The target is the bacillithiol system protein YtxJ from Salisediminibacterium halotolerans.

Target sequence: MKMYKLIRQDDLDAMINQHSRFLLYKNSTTCPVSTEAFEEVRSYSEEDEALPVAYLHVQEAREASDYAANYFDVRHKSPQILLVENGSCSWNASHWHITADAIRSVAEK

Starting antibody Fv, numbered sequentially along each chain: VH: DVHLQESGPGLVKPSQSLSLTCYVTGYSITRGDQWTWIRQFPGNKLEWMGYIDHEGETEYNPSLKNRISITRDTSKNQFFLKLNSVTAEDTASYYCAAQGRDKKIHRSYWGQGTTLTVSS VL: QIVLTQSPAIMSASPGEKVTLTCSASSTVNANFVYWYQQKPGSSPKLWIYSASKLASGVPARFSGSGSGTSYSLTISSLEAEDGASYFCHQYHQGIATFGGGTKLEIK

Every structure and effect on binding described here is a computed best guess, and none has been measured.

## Design 1: Q34E, Q99E, G100Q

All three mutations are in the heavy chain. Q34, in CDR-H1, hydrogen-bonds to target H95. In CDR-H3, Q99 lies against target W96 and bonds to it through the backbone, while G100 only grazes it.

The result is a predicted gain, and this design becomes the parent. Heavy-chain E34 now bonds to both target H95 and H97, E99 still touches target W96, and Q100 makes no lasting contact. A carboxylate between histidines is a plausible source of the gain, though it is not isolated here.

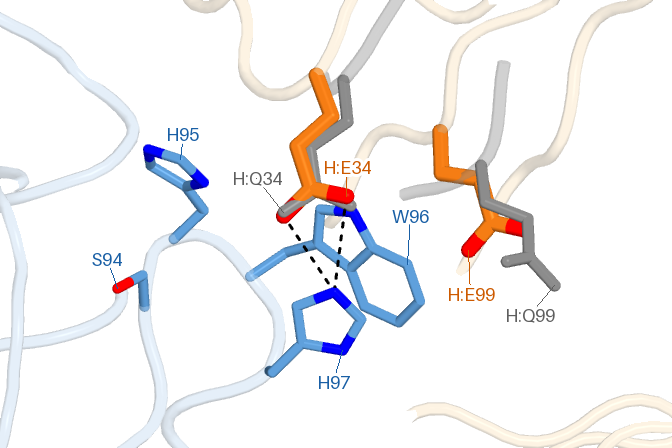
Heavy-chain Q34E and Q99E beside target H95, W96 and H97, with old side chains gray, new ones orange and target residues blue. The close-ups each come from a single predicted structure, whose polar contacts are dashed; the discussion ignores those that don't recur across predictions.

## Design 2: D33Y, E99Q, Y92A

Heavy-chain D33 rests against target V33, H95 and W96, and heavy-chain E99 against W96. Light-chain Y92, in CDR-L3, touches target H97 and hydrogen-bonds to the backbone of S94.

Mutating them brings a large predicted loss. No reliable binding pose emerges, so the contacts cannot say which mutation is responsible.

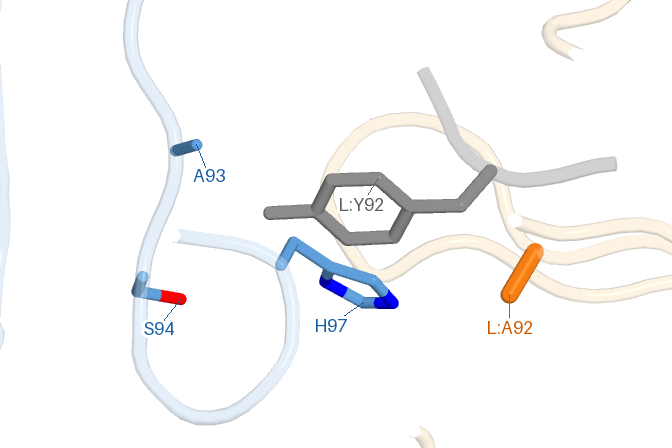
Light-chain Y92A with target A93, S94 and H97.

## Design 3: H106Y

Heavy-chain H106, a CDR-H3 residue lying against target W96, becomes tyrosine. Predicted binding is essentially unchanged, and the parent stays. Tyrosine makes the same contact, suggesting that either ring serves.

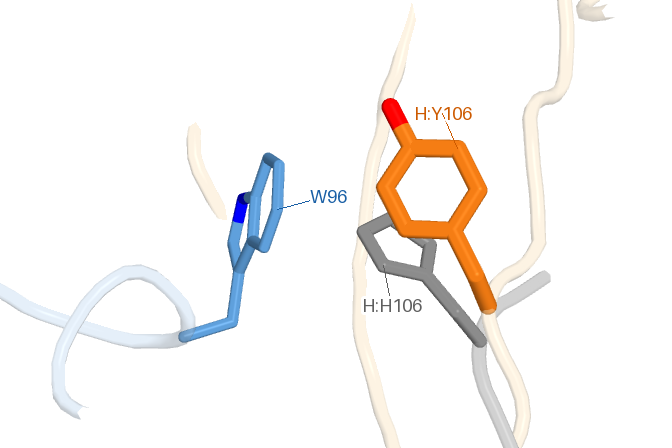
Heavy-chain H106Y beside target W96.

## Design 4: D33H, Y51W, D53R

These heavy-chain positions surround target H95. D33 also touches target V33 and W96. In CDR-H2, Y51 reaches target K77 as well, and D53 hydrogen-bonds to target H95.

The predicted loss is large, and the antibody cannot be placed with confidence. All the replacements are bulkier, so crowding around target H95 is one possible cause.

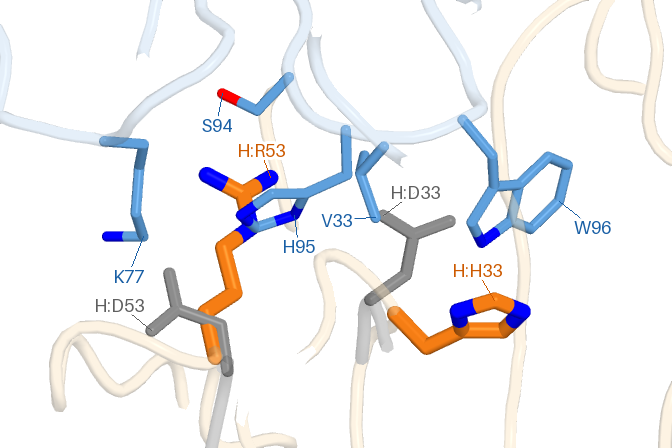
Heavy-chain D53R and D33H, overlaid on the parent's pose, near target V33, K77, H95 and W96.

## Design 5: E59Y, N30F

Aromatic rings replace heavy-chain E59, which forms salt bridges from CDR-H2 to target R75 and K77, and light-chain N30, which hydrogen-bonds from CDR-L1 to target S105.

A large predicted loss follows. Heavy-chain Y59 merely leans on target K77, and light-chain F30 meets target W91 and V106. Heavy-chain E57 picks up a salt bridge to target R75, but light-chain Y92 loses its bond to target S94. The new contacts apparently cannot repay the polar ones given up.

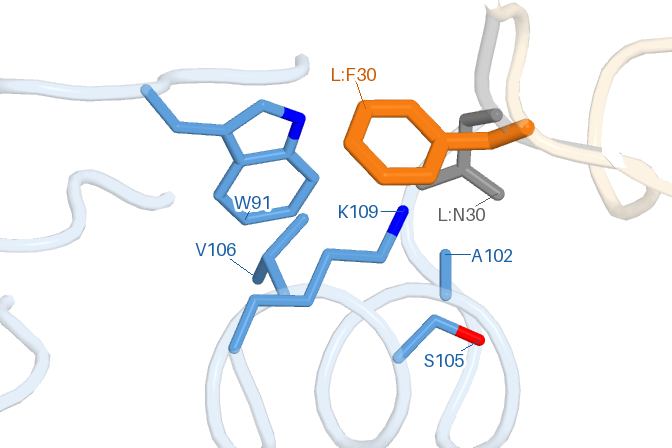
Light-chain N30F among target W91, A102, S105 and V106.

## Design 6: R31G, E59G, Y92A

Heavy-chain R31, in CDR-H1, brushes target P32 and V33, and heavy-chain E59 pairs with target R75 and K77. Light-chain Y92 contacts target S94 and H97.

Trimming all three gives a large predicted loss, with no dependable pose. Heavy-chain E59 and light-chain Y92 are the likelier causes, since they make firmer contacts and figure in earlier losses.

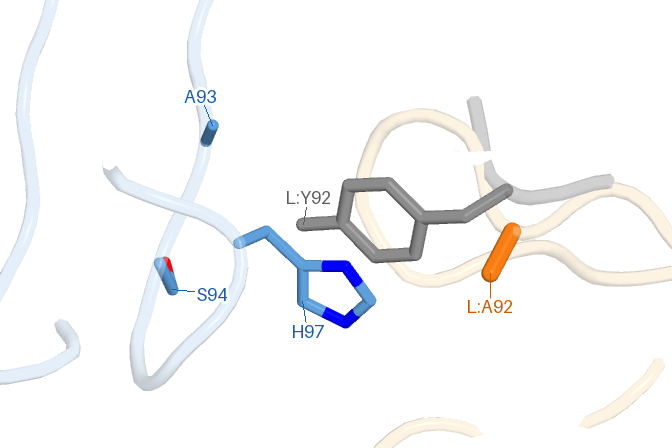
Light-chain Y92A, overlaid on the parent's pose, with target A93, S94 and H97.

## Design 7: D33G

This mutation removes the side chain of heavy-chain D33, which lies against target V33, H95 and W96. It yields a predicted gain and is carried into the new parent.

Glycine only grazes target W96. Heavy-chain E99 and H106 also stop packing against that tryptophan, and heavy-chain K103 loses a backbone hydrogen bond to target E36. These contacts do not explain the gain. Perhaps burying a charge beside nonpolar groups is costly, or glycine lets the loop relax.

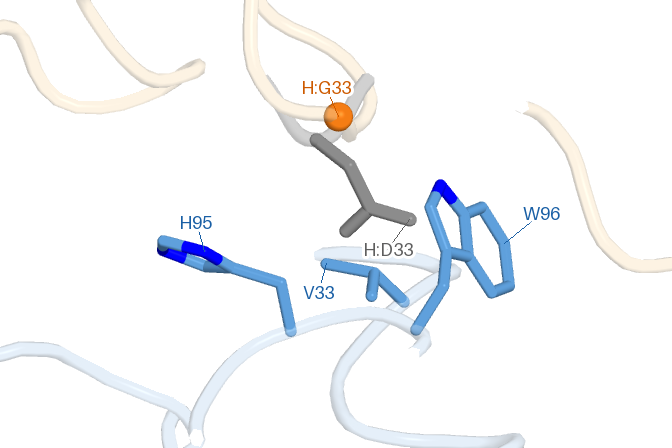
Heavy-chain D33G next to target V33, H95 and W96.

## Design 8: Y27H, Y51K, Y92L

Three tyrosines change together. Heavy-chain Y27, in CDR-H1, skims target W96, and heavy-chain Y51 lies against target K77 and H95. Light-chain Y92 touches target A93 and H97 and bonds to the S94 backbone.

The design shows a large predicted loss. Neither new heavy-chain residue holds a contact, and light-chain L92 keeps only target H97. Leucine has no hydroxyl to offer, and lysine may be repelled by target K77, so both could contribute.

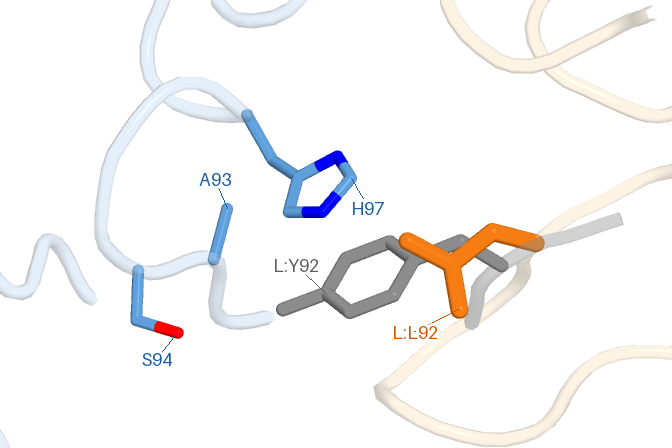
Light-chain Y92L with target A93, S94 and H97.

## Design 9: E34Q, E55D, Y92D

Heavy-chain E34 hydrogen-bonds to target H95 and H97, and heavy-chain E55, in CDR-H2, to target S78. Light-chain Y92 spans target A93, S94 and H97.

Together the mutations cause a large predicted loss, and the pose shifts. Heavy-chain D55 keeps the bond to target S78, but heavy-chain Q34 lacks the one to H97. Light-chain D92 bonds to that histidine instead, while giving up target A93 and S94. Its short side chain probably cannot stand in for the ring, though the effects are entangled.

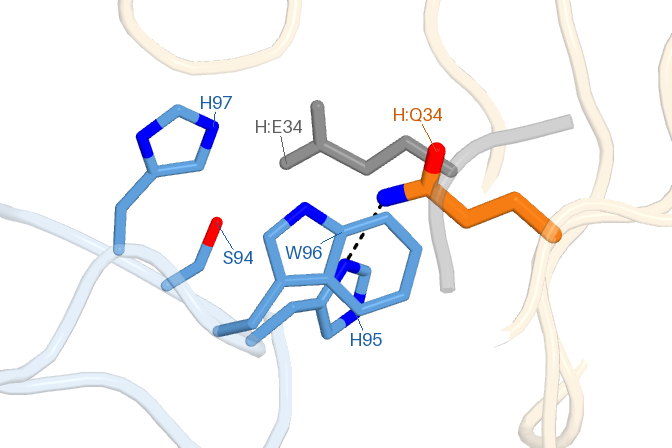
Heavy-chain E34Q beside target H95, W96 and H97.

## Design 10: H106Y, F33H

Heavy-chain H106 has no stable target contact in this parent. Light-chain F33, in CDR-L1, sits against target W91, A93, H97 and A102.

The pair produces a predicted gain, and both mutations pass into the parent. Light-chain H33 still touches target H97 and A102 and adds a hydrogen bond to the H97 backbone, while heavy-chain Y106 just brushes that residue. Light-chain N30 trades its bond to target S105 for contact with A102. The new backbone bond is an attractive explanation, since heavy-chain H106Y alone is neutral in design 3, although on a different parent.

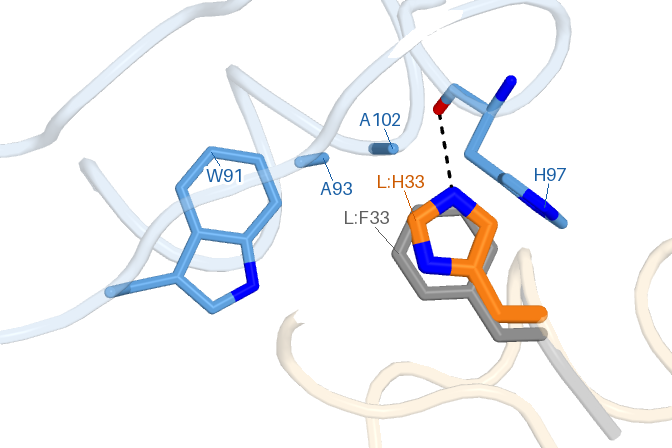
Light-chain F33H among target W91, A93, H97 and A102.

## Design 11: R101F, K104E

Both mutations replace positive charges in CDR-H3. Heavy-chain R101 lies along target W96 and bonds to the backbones of W96 and I98, while heavy-chain K104 forms a salt bridge with target E40.

The outcome is a large predicted loss, leaving the pose uncertain. Chemistry suggests why: a phenyl ring cannot donate arginine's hydrogen bonds, and glutamate would face a like charge at target E40.

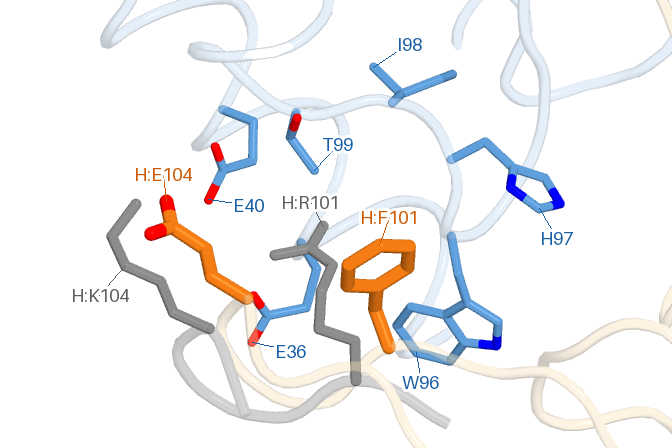
Heavy-chain R101F and K104E, overlaid on the parent's pose, near target E36, E40, W96 and I98.

## Design 12: Y51W, Y106D

Heavy-chain Y51 rests against target K77 and H95, whereas heavy-chain Y106 only skims target H97. Replacing them leads to a large predicted loss and no trustworthy pose. Tryptophan may be too big here, as in design 4, but it is never tested alone.

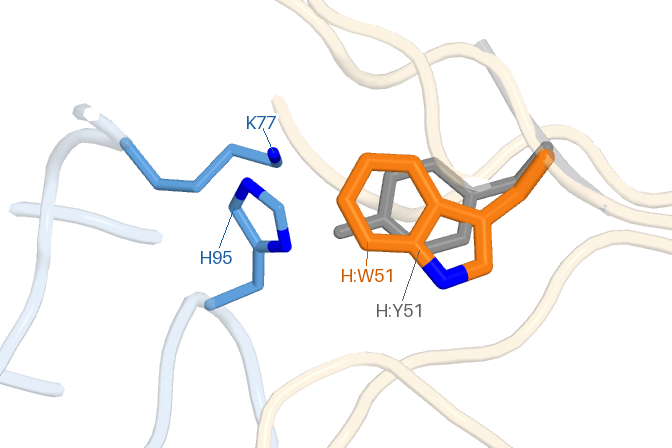
Heavy-chain Y51W, overlaid on the parent's pose, with target K77 and H95.

## Design 13: E57D

Heavy-chain E57, which touches target K77 from CDR-H2, is shortened by one carbon. There is no appreciable predicted change, so the parent keeps glutamate. Aspartate preserves both charge and contact, and length seems to matter little.

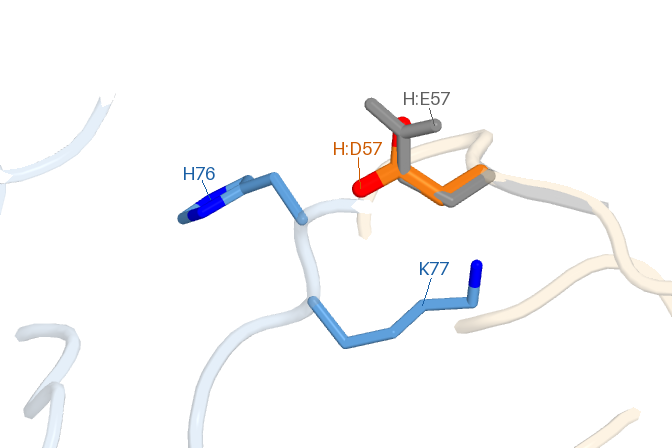
Heavy-chain E57D beside target H76 and K77.

## Design 14: E55Q, Q100K, H33S

In this parent, heavy-chain E55 hydrogen-bonds to target S28 and S78, and heavy-chain Q100 touches target W96. Light-chain H33 bonds to the target H97 backbone and packs against H97 and A102.

A large predicted loss results. Heavy-chain Q55 bonds only to target S78, while heavy-chain K100 stays against W96. Light-chain S33 scarcely reaches target H97, though light-chain Y35 gains a bond to it. Losing the ring and the bond to target S28 may both count.

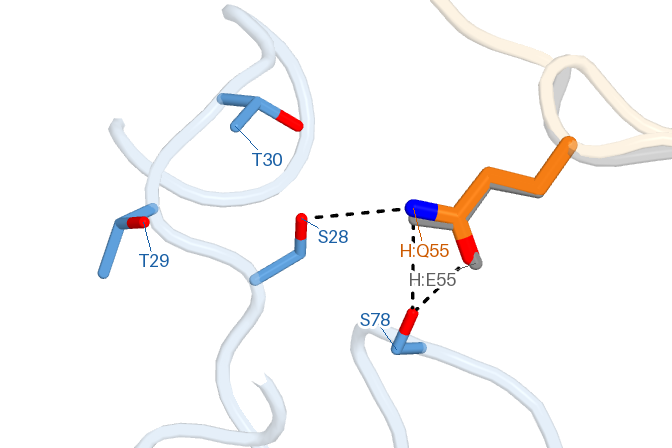
Heavy-chain E55Q with target S28, T29, T30 and S78.

## Design 15: E34T

Threonine replaces heavy-chain E34, the hydrogen-bond partner of target H95 and H97. This is a predicted loss, and the parent stands. Threonine still touches target H95 but bonds to neither histidine, and light-chain Q94 loses its bond to the target W91 backbone. The position probably needs glutamate's reach and charge.

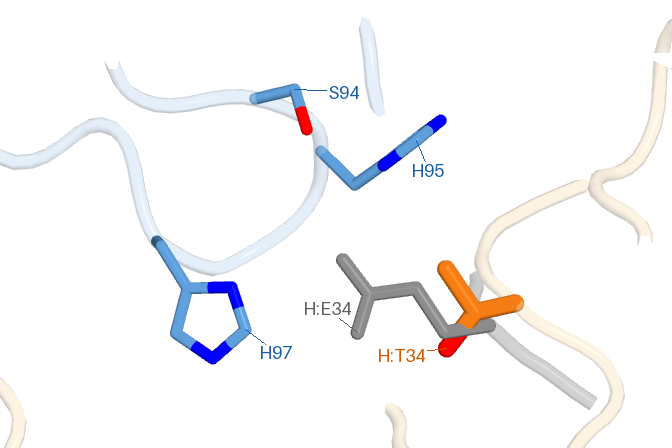
Heavy-chain E34T near target S94, H95 and H97.

## Design 16: E55A

Heavy-chain E55, bonded to target S28 and S78, is cut back to alanine. The mutation brings a predicted loss and is not kept. Alanine makes no persistent contact, which suggests that the bonds to these serines are useful.

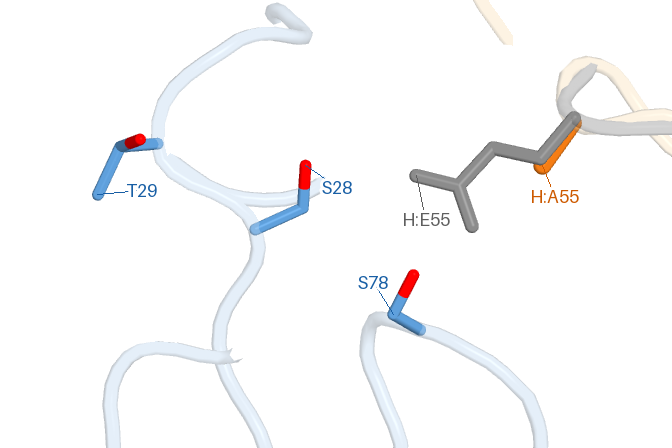
Heavy-chain E55A with target S28, T29 and S78.

## What the predictions favor

Design 10 is the best overall, with a large predicted gain over the start and a confidently modelled interface. It carries heavy-chain D33G, Q34E, Q99E, G100Q and H106Y, plus light-chain F33H.

Final sequence: VH: DVHLQESGPGLVKPSQSLSLTCYVTGYSITRGGEWTWIRQFPGNKLEWMGYIDHEGETEYNPSLKNRISITRDTSKNQFFLKLNSVTAEDTASYYCAAEQRDKKIYRSYWGQGTTLTVSS VL: QIVLTQSPAIMSASPGEKVTLTCSASSTVNANHVYWYQQKPGSSPKLWIYSASKLASGVPARFSGSGSGTSYSLTISSLEAEDGASYFCHQYHQGIATFGGGTKLEIK

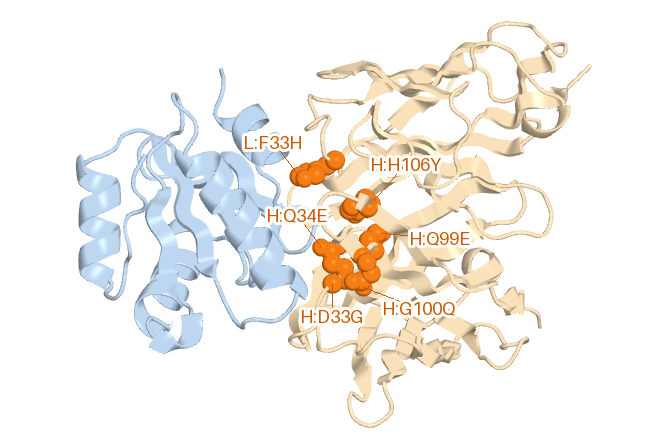
The whole final complex, with the target pale blue, the binder pale orange and side chains that differ from the start as orange spheres.

The predictions favor a binder that surrounds target H95, W96 and H97 with hydrogen-bond partners and moderately sized rings. Single mutations give the clearest guidance, all in the heavy chain: glutamate at 34 for the target histidines, glutamate at 55 for target S28 and S78, and glycine over aspartate at 33. Heavy-chain position 57 accepts either acid, and 106 either histidine or tyrosine.

Combined mutations point, less certainly, to tyrosine at heavy-chain 51 and light-chain 92, histidine at light-chain 33, aspartate at heavy-chain 53, and arginine at heavy-chain 101 to bond with the target backbone. They also favor complementary charges, with heavy-chain E59 facing target R75 and K77, and heavy-chain K104 facing target E40.

The changes to avoid, by these predictions, are adding bulk around target H95, stripping the interface tyrosines, breaking those charge pairs, and shortening side chains until their hydrogen bonds are out of reach.